# Design review: a minibinder for a possible D-alanyl carrier protein

A loop phenylalanine stands beside a helix lined with leucines and isoleucines, forming an oily patch with acidic residues around its rim. This is the binding site on the target, a possible D-alanyl carrier protein of the acyl carrier protein family, from Clostridium.

Target sequence: MREKLIKIICQVKEDDSLKEKIEKSKDLLNEIDIDSLQLINIILKIEDELDVQIDFDEFDMDSLKSIDSLAKYINSKR

Starting binder, 72 residues: SRAQRRKLQRAYQKLVEKFEEITEETRDAELIEEILEEPYEEIEEELEEEEVREAFRSFFRFLVRVAAFFFN

The predicted pose of the binder on its target:
């Protein structure tokens, strides 16, 4: 799960060098400088590639604190 | 169904394209919501199933929340 999510984020950012930074981050949005459009595209790519349905009314930005919190949320939707 | 999910994913992409166009012109979250509503309604009409329409409506609300989070 973690590796798939890291790959998706790197693809949207178009920067494979971010892998270690993403893995260690405790504030993904700010530390890797994700903007509004990039966030939206990351979420849609997660739904498409991981075949999950995200509840957009429920989705909390706190899920983006770390790769582990994001993975935990996504696993809860499988 | 898989067909319904594909329609929903296509609808998401269409609305995101409009979101991108609007955010190139303004950083005002209330204005973004106001302008985005028209293409949202147009795309929603293409969706036939209530479950798919509800998911799309939730996605519209999410985009509005994203705009509010990143802009004013």
């Amino acid at each position: 799960m973690r590796e798939k999510l890291i790959k998706i984020i790197c693809q949207v950012k178009e920067d494979d060098s971010l892998k270690e930074k993403i893995e260690k981050s405790k504030d993904l949005l700010n530390e890797i400088d994700i903007d509004s459009l990039q966030l939206i595209n990351i979420i849609l790519k997660i739904e498409d590639e991981l075949d999950v349905q995200i509840d957009f009314d429920e989705f909390d930005m706190d899920s983006l604190k770390s790769i582990d919190s994001l993975a935990k949320y996504i696993n809860s939707k499988r | 169904s898989r067909a319904q999910r594909r329609k929903l994913q296509r609808a998401y992409q269409k609305l995101v394209e409009k979101f991108e166009e609007i955010t190139e012109e303004t950083r005002d979250a209330e204005l973004i919501e106001e302008i985005l509503e028209e293409p949202y309604e147009e795309i929603e009409e293409e969706l036939e199933e209530e479950e798919v329409r509800e998911a799309f409506r939730s996605f519209f609300r999410f985009l509005v929340r994203v705009a509010a989070f990143f802009f004013n």

All structures and binding outcomes here are computed predictions, not assay results. Target residues are labelled as such, and all others belong to the binder.

The binder meets the site with two helices. On helix 1, Tyr12 touches that loop phenylalanine, target Phe56, while Val16, Phe19 and Glu20 line the target helix. Helix 3 lays Phe59, Phe62, Leu63, Val66, Phe69 and Phe70 across the patch. Each trial is made from, and compared with, the working design, meaning the best so far.

## The central patch and its borders

Trial 1 puts isoleucine in place of Phe59 and methionine in place of Phe71. Phe59 rests against target Ile40, Leu44 and Phe56, and Phe71, just past helix 3, touches target Ser36. Predicted binding is much weaker. Ile59 keeps only target Phe56, Met71 makes no steady contact, and several helix 1 contacts shift. A short, branched side chain probably cannot span the patch as the ring does, though either replacement could contribute.

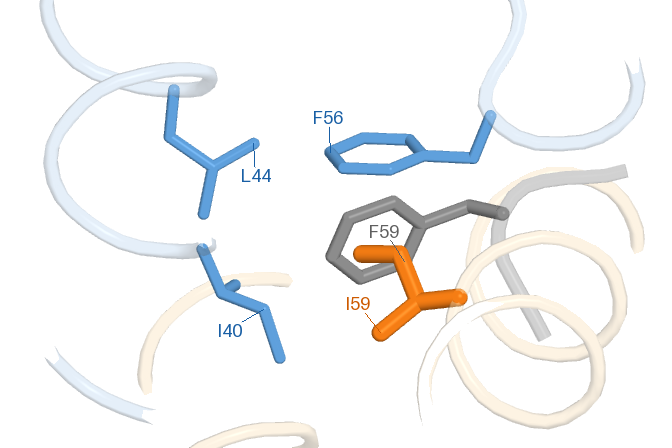
Isoleucine in place of Phe59 near target Ile40, Leu44 and Phe56, with the old side chain gray, the new one orange and target residues blue. The close-ups each come from a single predicted structure, whose polar contacts are dashed; the discussion ignores those that don't recur across predictions.

Trial 2 has lysine in place of Gln9, which grazes target Asp48, and tryptophan in place of Phe62, which lies against target Phe56 and Phe59. Predicted binding is stronger, and both replacements enter the working design. Lys9 forms salt bridges with target Glu47 and Asp48. Trp62 keeps its aromatic partners and also reaches target Leu39, Ile40 and Ile43, while the binder's Phe59 loses target Ile40. Complementary charge and fuller hydrophobic packing are both plausible causes.

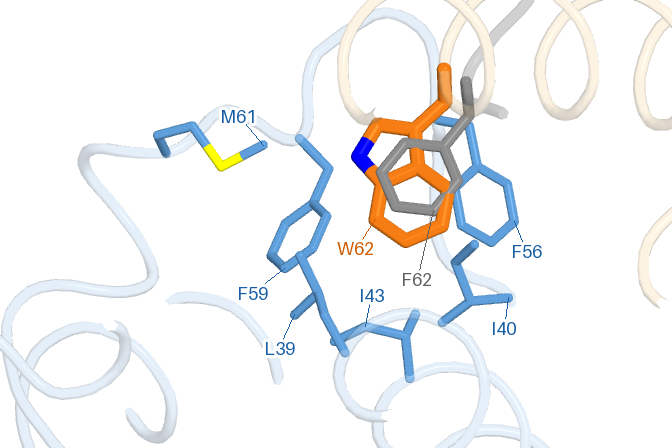
Tryptophan in place of Phe62, among target Leu39, Ile40, Ile43, Phe56 and Phe59.

On helix 1, trial 3 sets tyrosine in place of Arg5 and leucine in place of Phe19. Arg5 hydrogen-bonds to the backbone of target Val52, and Phe19 covers target Ser36 and Ile40. The pair weakens predicted binding. Tyr5 only brushes target Val52 and Gln53, and Leu19 moves to target Leu37. The cost may lie in the missing hydrogen bond, the reduced cover over target Ile40, or both.

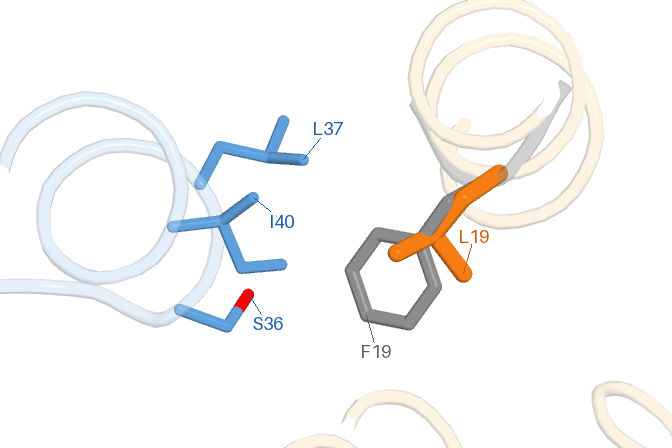
Leucine in place of Phe19, beside target Ser36, Leu37 and Ile40.

Trial 4 uses valine in place of Phe59, which now touches target Leu44 and Phe56, and asparagine in place of Phe71, a neighbor of target Ser36. Predicted binding comes out far weaker. Val59 reaches only target Phe56, and Asn71 has no lasting partner. Glu54 also ends up near the like charge of target Asp57. As in trial 1, the shorter residue at 59 loses target Leu44, a likely cause that is again entangled with position 71.

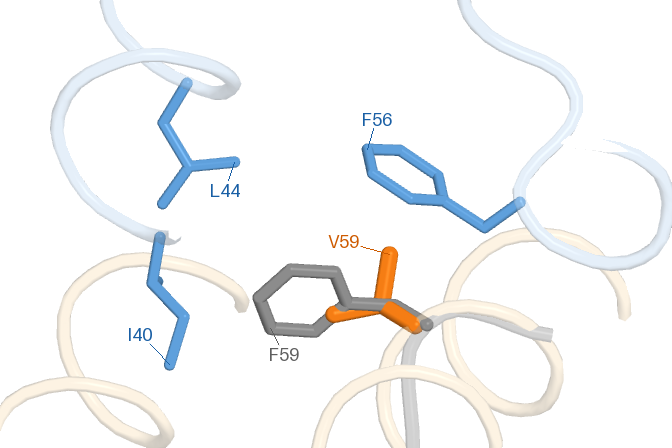
Valine in place of Phe59, with target Ile40, Leu44 and Phe56.

## The flank around target Ser36 and Met61

Trial 5 combines aspartate in place of Phe19, which covers target Ser36 and Ile40, with tyrosine in place of Phe69, which sits against target Leu29 and Met61. The result is much weaker predicted binding. Tyr69 retains the old contacts, but Asp19 scarcely reaches target Ile40, and Val66 loses that residue. The aspartate is the likelier culprit, since a small charged group is a poor cover for a hydrophobic surface.

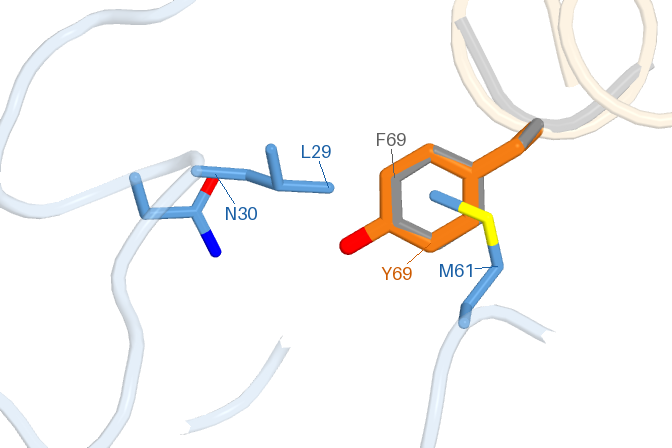
Tyrosine in place of Phe69, near target Leu29, Asn30 and Met61.

In trial 6 the replacements are aspartate in place of Glu20, which leans on target Leu37, and methionine in place of Phe70, which meets target Asp35, Ser36 and Leu39. Predicted binding is weaker. Asp20 still touches target Leu37, whereas Met70 gives up target Leu39. A flexible chain may fill this spot less well than a flat ring.

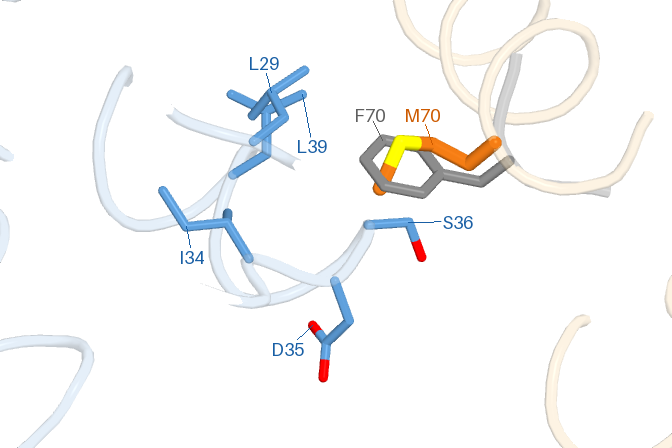
Methionine in place of Phe70, near target Asp35, Ser36 and Leu39.

## The hydrophobic face of helix 3

Trial 7 introduces leucine in place of Phe59, the partner of target Leu44 and Phe56, and methionine in place of Leu63, which touches target Ile40. Binding is predicted to be weaker. Both new residues keep those partners, but contacts slip elsewhere, including the hydrogen bond from Ser58 to target Asp57. Leucine's hold on target Leu44 may be why the loss is smaller than in the isoleucine and valine trials.

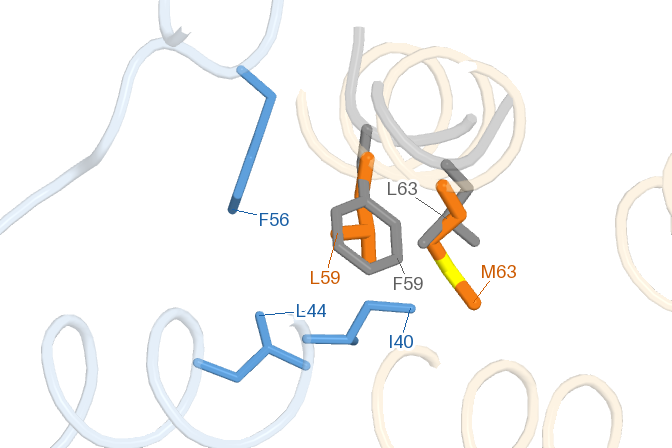
Leucine in place of Phe59 and methionine in place of Leu63, with target Ile40, Leu44 and Phe56.

Trial 8 takes glutamine in place of Leu63, next to target Ile40, and leucine in place of Phe69, which spans target Leu29 and Met61. Predicted binding weakens. Gln63 stays against target Ile40, while Leu69 holds only target Met61. Both a polar amide on an oily surface and the shorter reach at 69 could be responsible.

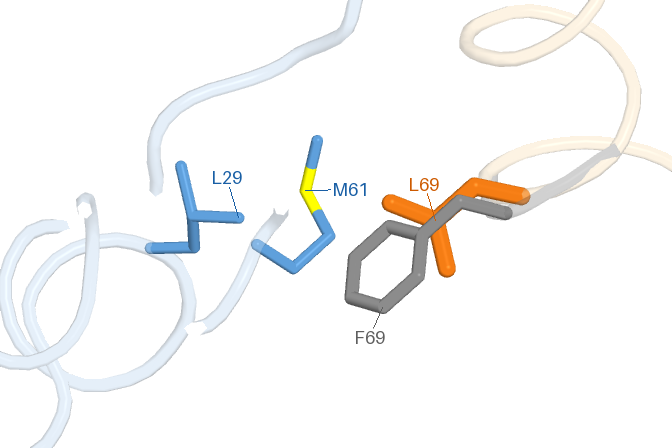
Leucine in place of Phe69, beside target Leu29 and Met61.

Trial 9 exchanges aromatics, with phenylalanine in place of Tyr12 and tryptophan in place of Phe70. Tyr12 contacts target Leu44 and Phe56, and Phe70 contacts target Asp35, Ser36 and Leu39. This gives weaker predicted binding. Both new rings keep the old partners, and Trp70 adds target Leu29, Met61 and a hydrogen bond to the backbone of target Ile34. Although Phe19 loses target Ser36, the contacts do not readily explain the result.

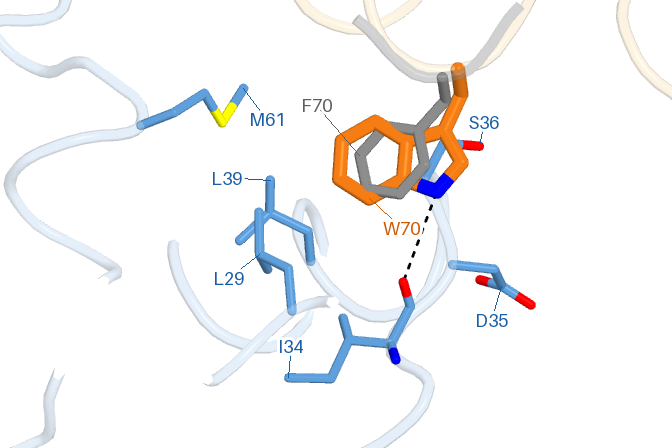
Tryptophan in place of Phe70, among target Leu29, Ile34, Asp35, Ser36, Leu39 and Met61.

Trial 10 pairs alanine in place of Leu63, on target Ile40, with leucine in place of Phe69, on target Leu29 and Met61. Predicted binding is weaker than in the working design. Ala63 hardly reaches target Ile40, and Leu69 again misses target Leu29. The resemblance to trial 8 suggests a cost from Leu69, though neither trial isolates it.

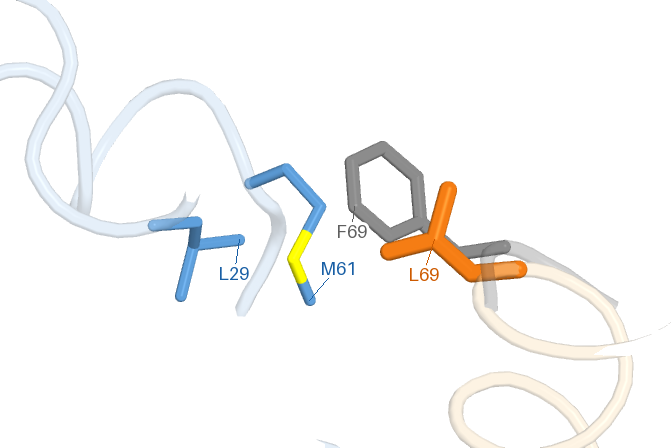
Leucine in place of Phe69, with target Leu29 and Met61.

## The target stretch from Gln53 to Met61

Trial 11 puts valine in place of Phe59 and glutamine in place of Arg61. The ring touches target Leu44 and Phe56, and the arginine forms a salt bridge with target Asp57. Predicted binding is far weaker. Val59 loses target Leu44, and Gln61 only skims target Asp57. Valine has now accompanied a large loss alongside different replacements, which points toward position 59 itself.

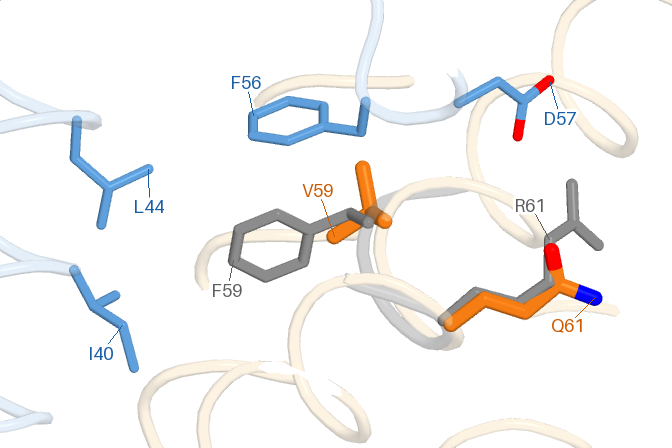
Valine in place of Phe59 and glutamine in place of Arg61, near target Leu44, Phe56 and Asp57.

Trial 12 has serine in place of Ala55, which grazes target Gln53, and tyrosine in place of Trp62, which contacts target Leu39, Ile40, Ile43, Phe56 and Phe59. Much weaker predicted binding follows. Ser55 lightly touches target Phe56. Tyr62 keeps the target's phenylalanines but loses the helix residues, resembling the original Phe62. This suggests that tryptophan's larger ring system is valuable because it bridges the target's loop and helix.

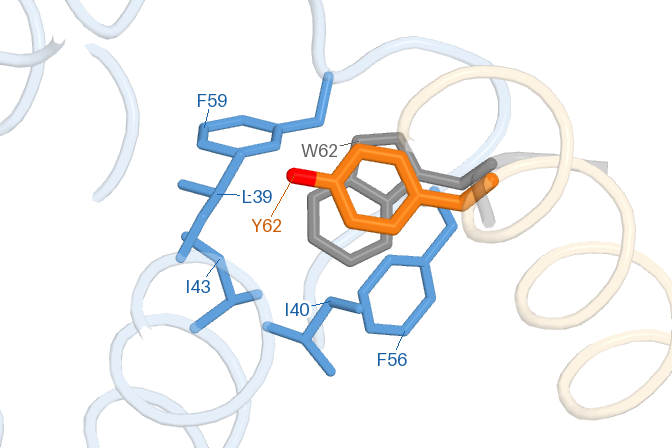
Tyrosine in place of Trp62, among target Leu39, Ile40, Ile43, Phe56 and Phe59.

Trial 13 sets leucine in place of Ala55, at the edge of target Gln53, and tyrosine in place of Arg65, which hydrogen-bonds to the backbone of target Phe56. Predicted binding is about the same, and neither replacement is kept. Leu55 settles against target Gln53. Tyr65 lies on target Asp60 and Met61, hydrogen-bonding to the latter's backbone. The new interactions may simply offset those given up.

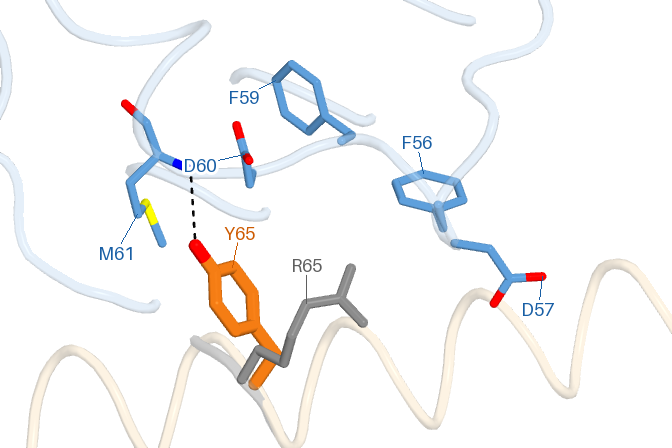
Tyrosine in place of Arg65, near target Phe56, Asp60 and Met61.

Trial 14 brings glutamine in place of Arg61, the salt-bridge partner of target Asp57, and glutamate in place of Phe69, which covers target Leu29 and Met61. Together they make predicted binding weaker. The salt bridge disappears, and Glu69 touches only target Met61. Either loss could matter, and a more negative binder probably suits this acidic rim less well.

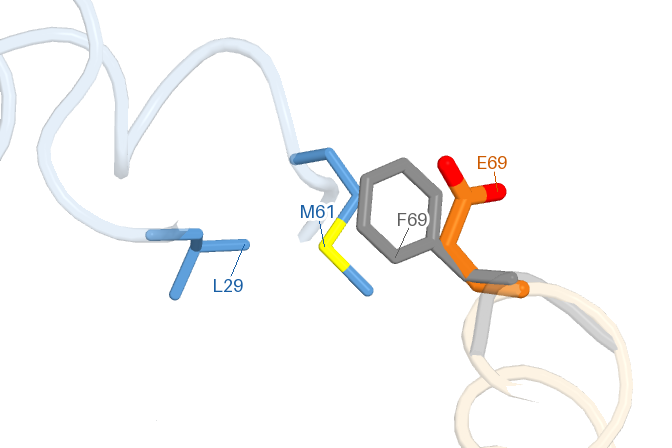
Glutamate in place of Phe69, beside target Leu29 and Met61.

## Along helix 1

Trial 15 uses methionine in place of Val16, which touches target Ile40, and alanine in place of Glu20, which touches target Leu37. Predicted binding is essentially unchanged, so the working design stands. Met16 keeps target Ile40 and adds target Asn41, and Ala20 still meets target Leu37. The charge at 20 appears dispensable, which makes Met70 the more likely source of the loss in trial 6.

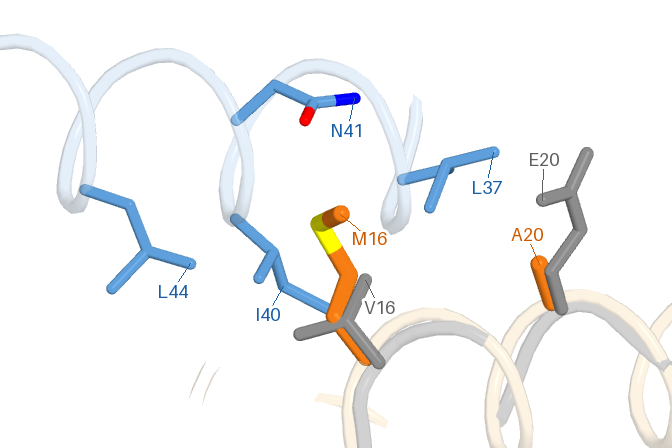
Methionine in place of Val16 and alanine in place of Glu20, with target Leu37, Ile40 and Asn41.

Trial 16 places arginine in place of Ala3 and leucine in place of Gln4, where neither original residue has a steady target contact. Predicted binding becomes stronger, and both are carried forward. The new side chains make no steady contact either, so the interface does not explain the gain. Longer-range attraction to the acidic rim or a steadier helix is possible, but untested.

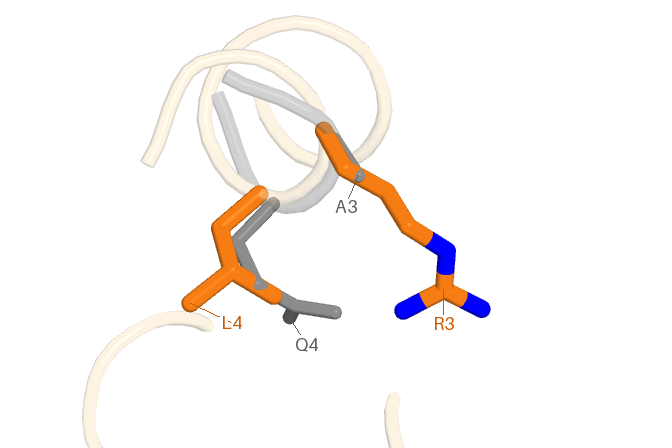
Arginine in place of Ala3 and leucine in place of Gln4, with no target residue near enough to draw.

## The surface over target Ile40

Trial 17 combines arginine in place of Leu63, which rests on target Ile40, with leucine in place of Phe69, which rests on target Leu29 and Met61. Against the updated working design, predicted binding is much weaker. Arg63 stays on target Ile40 and hydrogen-bonds to target Ser36, but Leu69 loses target Leu29, Phe19 loses target Ile40, and the binder's Phe59 loses target Leu44. The drop exceeds those of the other Leu69 trials, suggesting that a long, charged residue at 63 disturbs the surrounding packing.

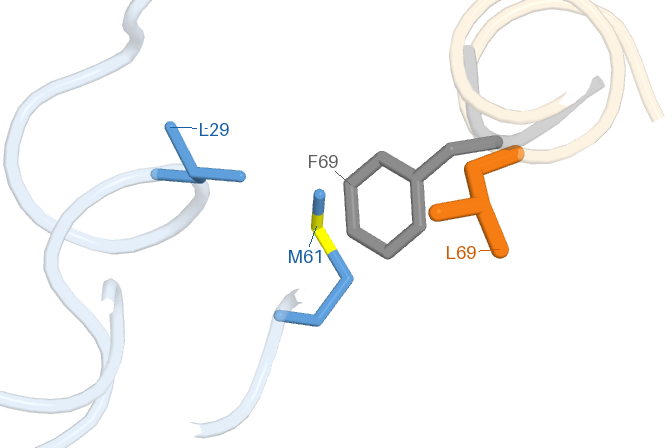
Leucine in place of Phe69, near target Leu29 and Met61.

Trial 18 has lysine in place of Arg27, a loop residue with no steady target contact, and valine in place of Leu63, on target Ile40. Predicted binding holds about level, and the pair is not adopted. Lys27 remains unengaged, Val63 keeps target Ile40, and the binder's Phe59 now touches that residue too. A somewhat smaller hydrophobic side chain seems adequate at 63.

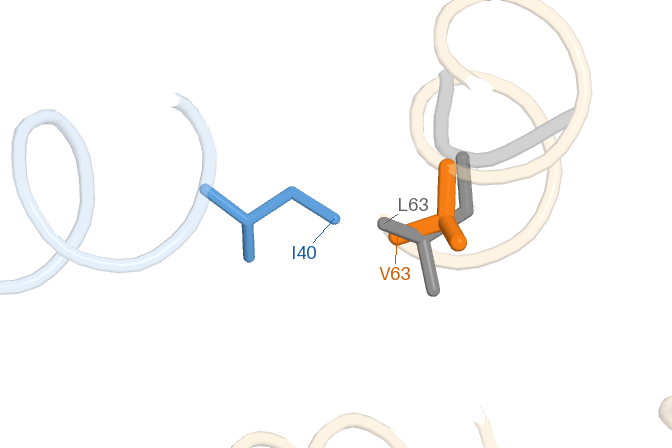
Valine in place of Leu63, beside target Ile40.

Trial 19 puts tyrosine in place of Phe60, which has no lasting target partner, and valine in place of Leu63, again over target Ile40. There is little change in predicted binding, and the working design is retained. Tyr60 stays out of the interface while Val63 preserves the contact, supporting the inference that valine is tolerated here.

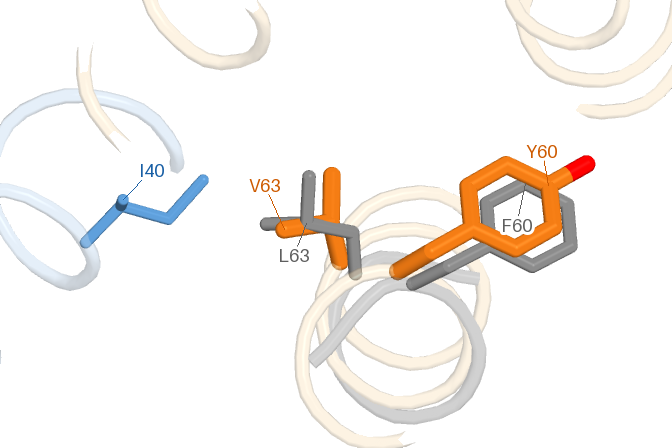
Valine in place of Leu63 and tyrosine in place of Phe60, with target Ile40.

## The whole interface

The best design comes from trial 16 and differs from the start by Arg3, Leu4, Lys9 and Trp62. Its predicted binding is much stronger than the starting binder's, and its interface is modelled with confidence.

Final sequence: SRRLRRKLKRAYQKLVEKFEEITEETRDAELIEEILEEPYEEIEEELEEEEVREAFRSFFRWLVRVAAFFFN

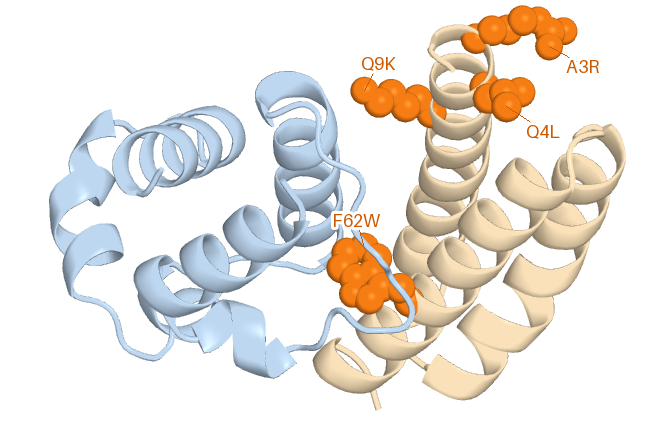
The final complex, with the target pale blue, the binder pale orange and side chains that differ from the start as orange spheres.

The predictions favor a binder that lays large aromatic side chains along helix 3, although paired replacements make each position's role an inference. The clearest preferences are tryptophan at 62, joining the target's loop phenylalanines to its helix, and phenylalanine at 59, spanning target Leu44 and Phe56. Phenylalanine is also favored at 19 over target Ser36 and Ile40, at 69 against target Leu29 and Met61, and at 70 beside target Leu39. Position 63 suits a modest hydrophobic residue such as leucine or valine, while 16, 20, 55 and 65 show some latitude.

Around that core, the predictions favor positive side chains facing the acidic rim: Arg5 with target Asp51, Lys9 with target Asp48 and Arg61 with target Asp57. They argue against short, branched residues at 59, a smaller ring at 62, and charges at the hydrophobic positions 19, 63 and 69. Extra contacts alone are an unreliable guide, since tryptophan at 70 touches more of the target in a design with weaker predicted binding.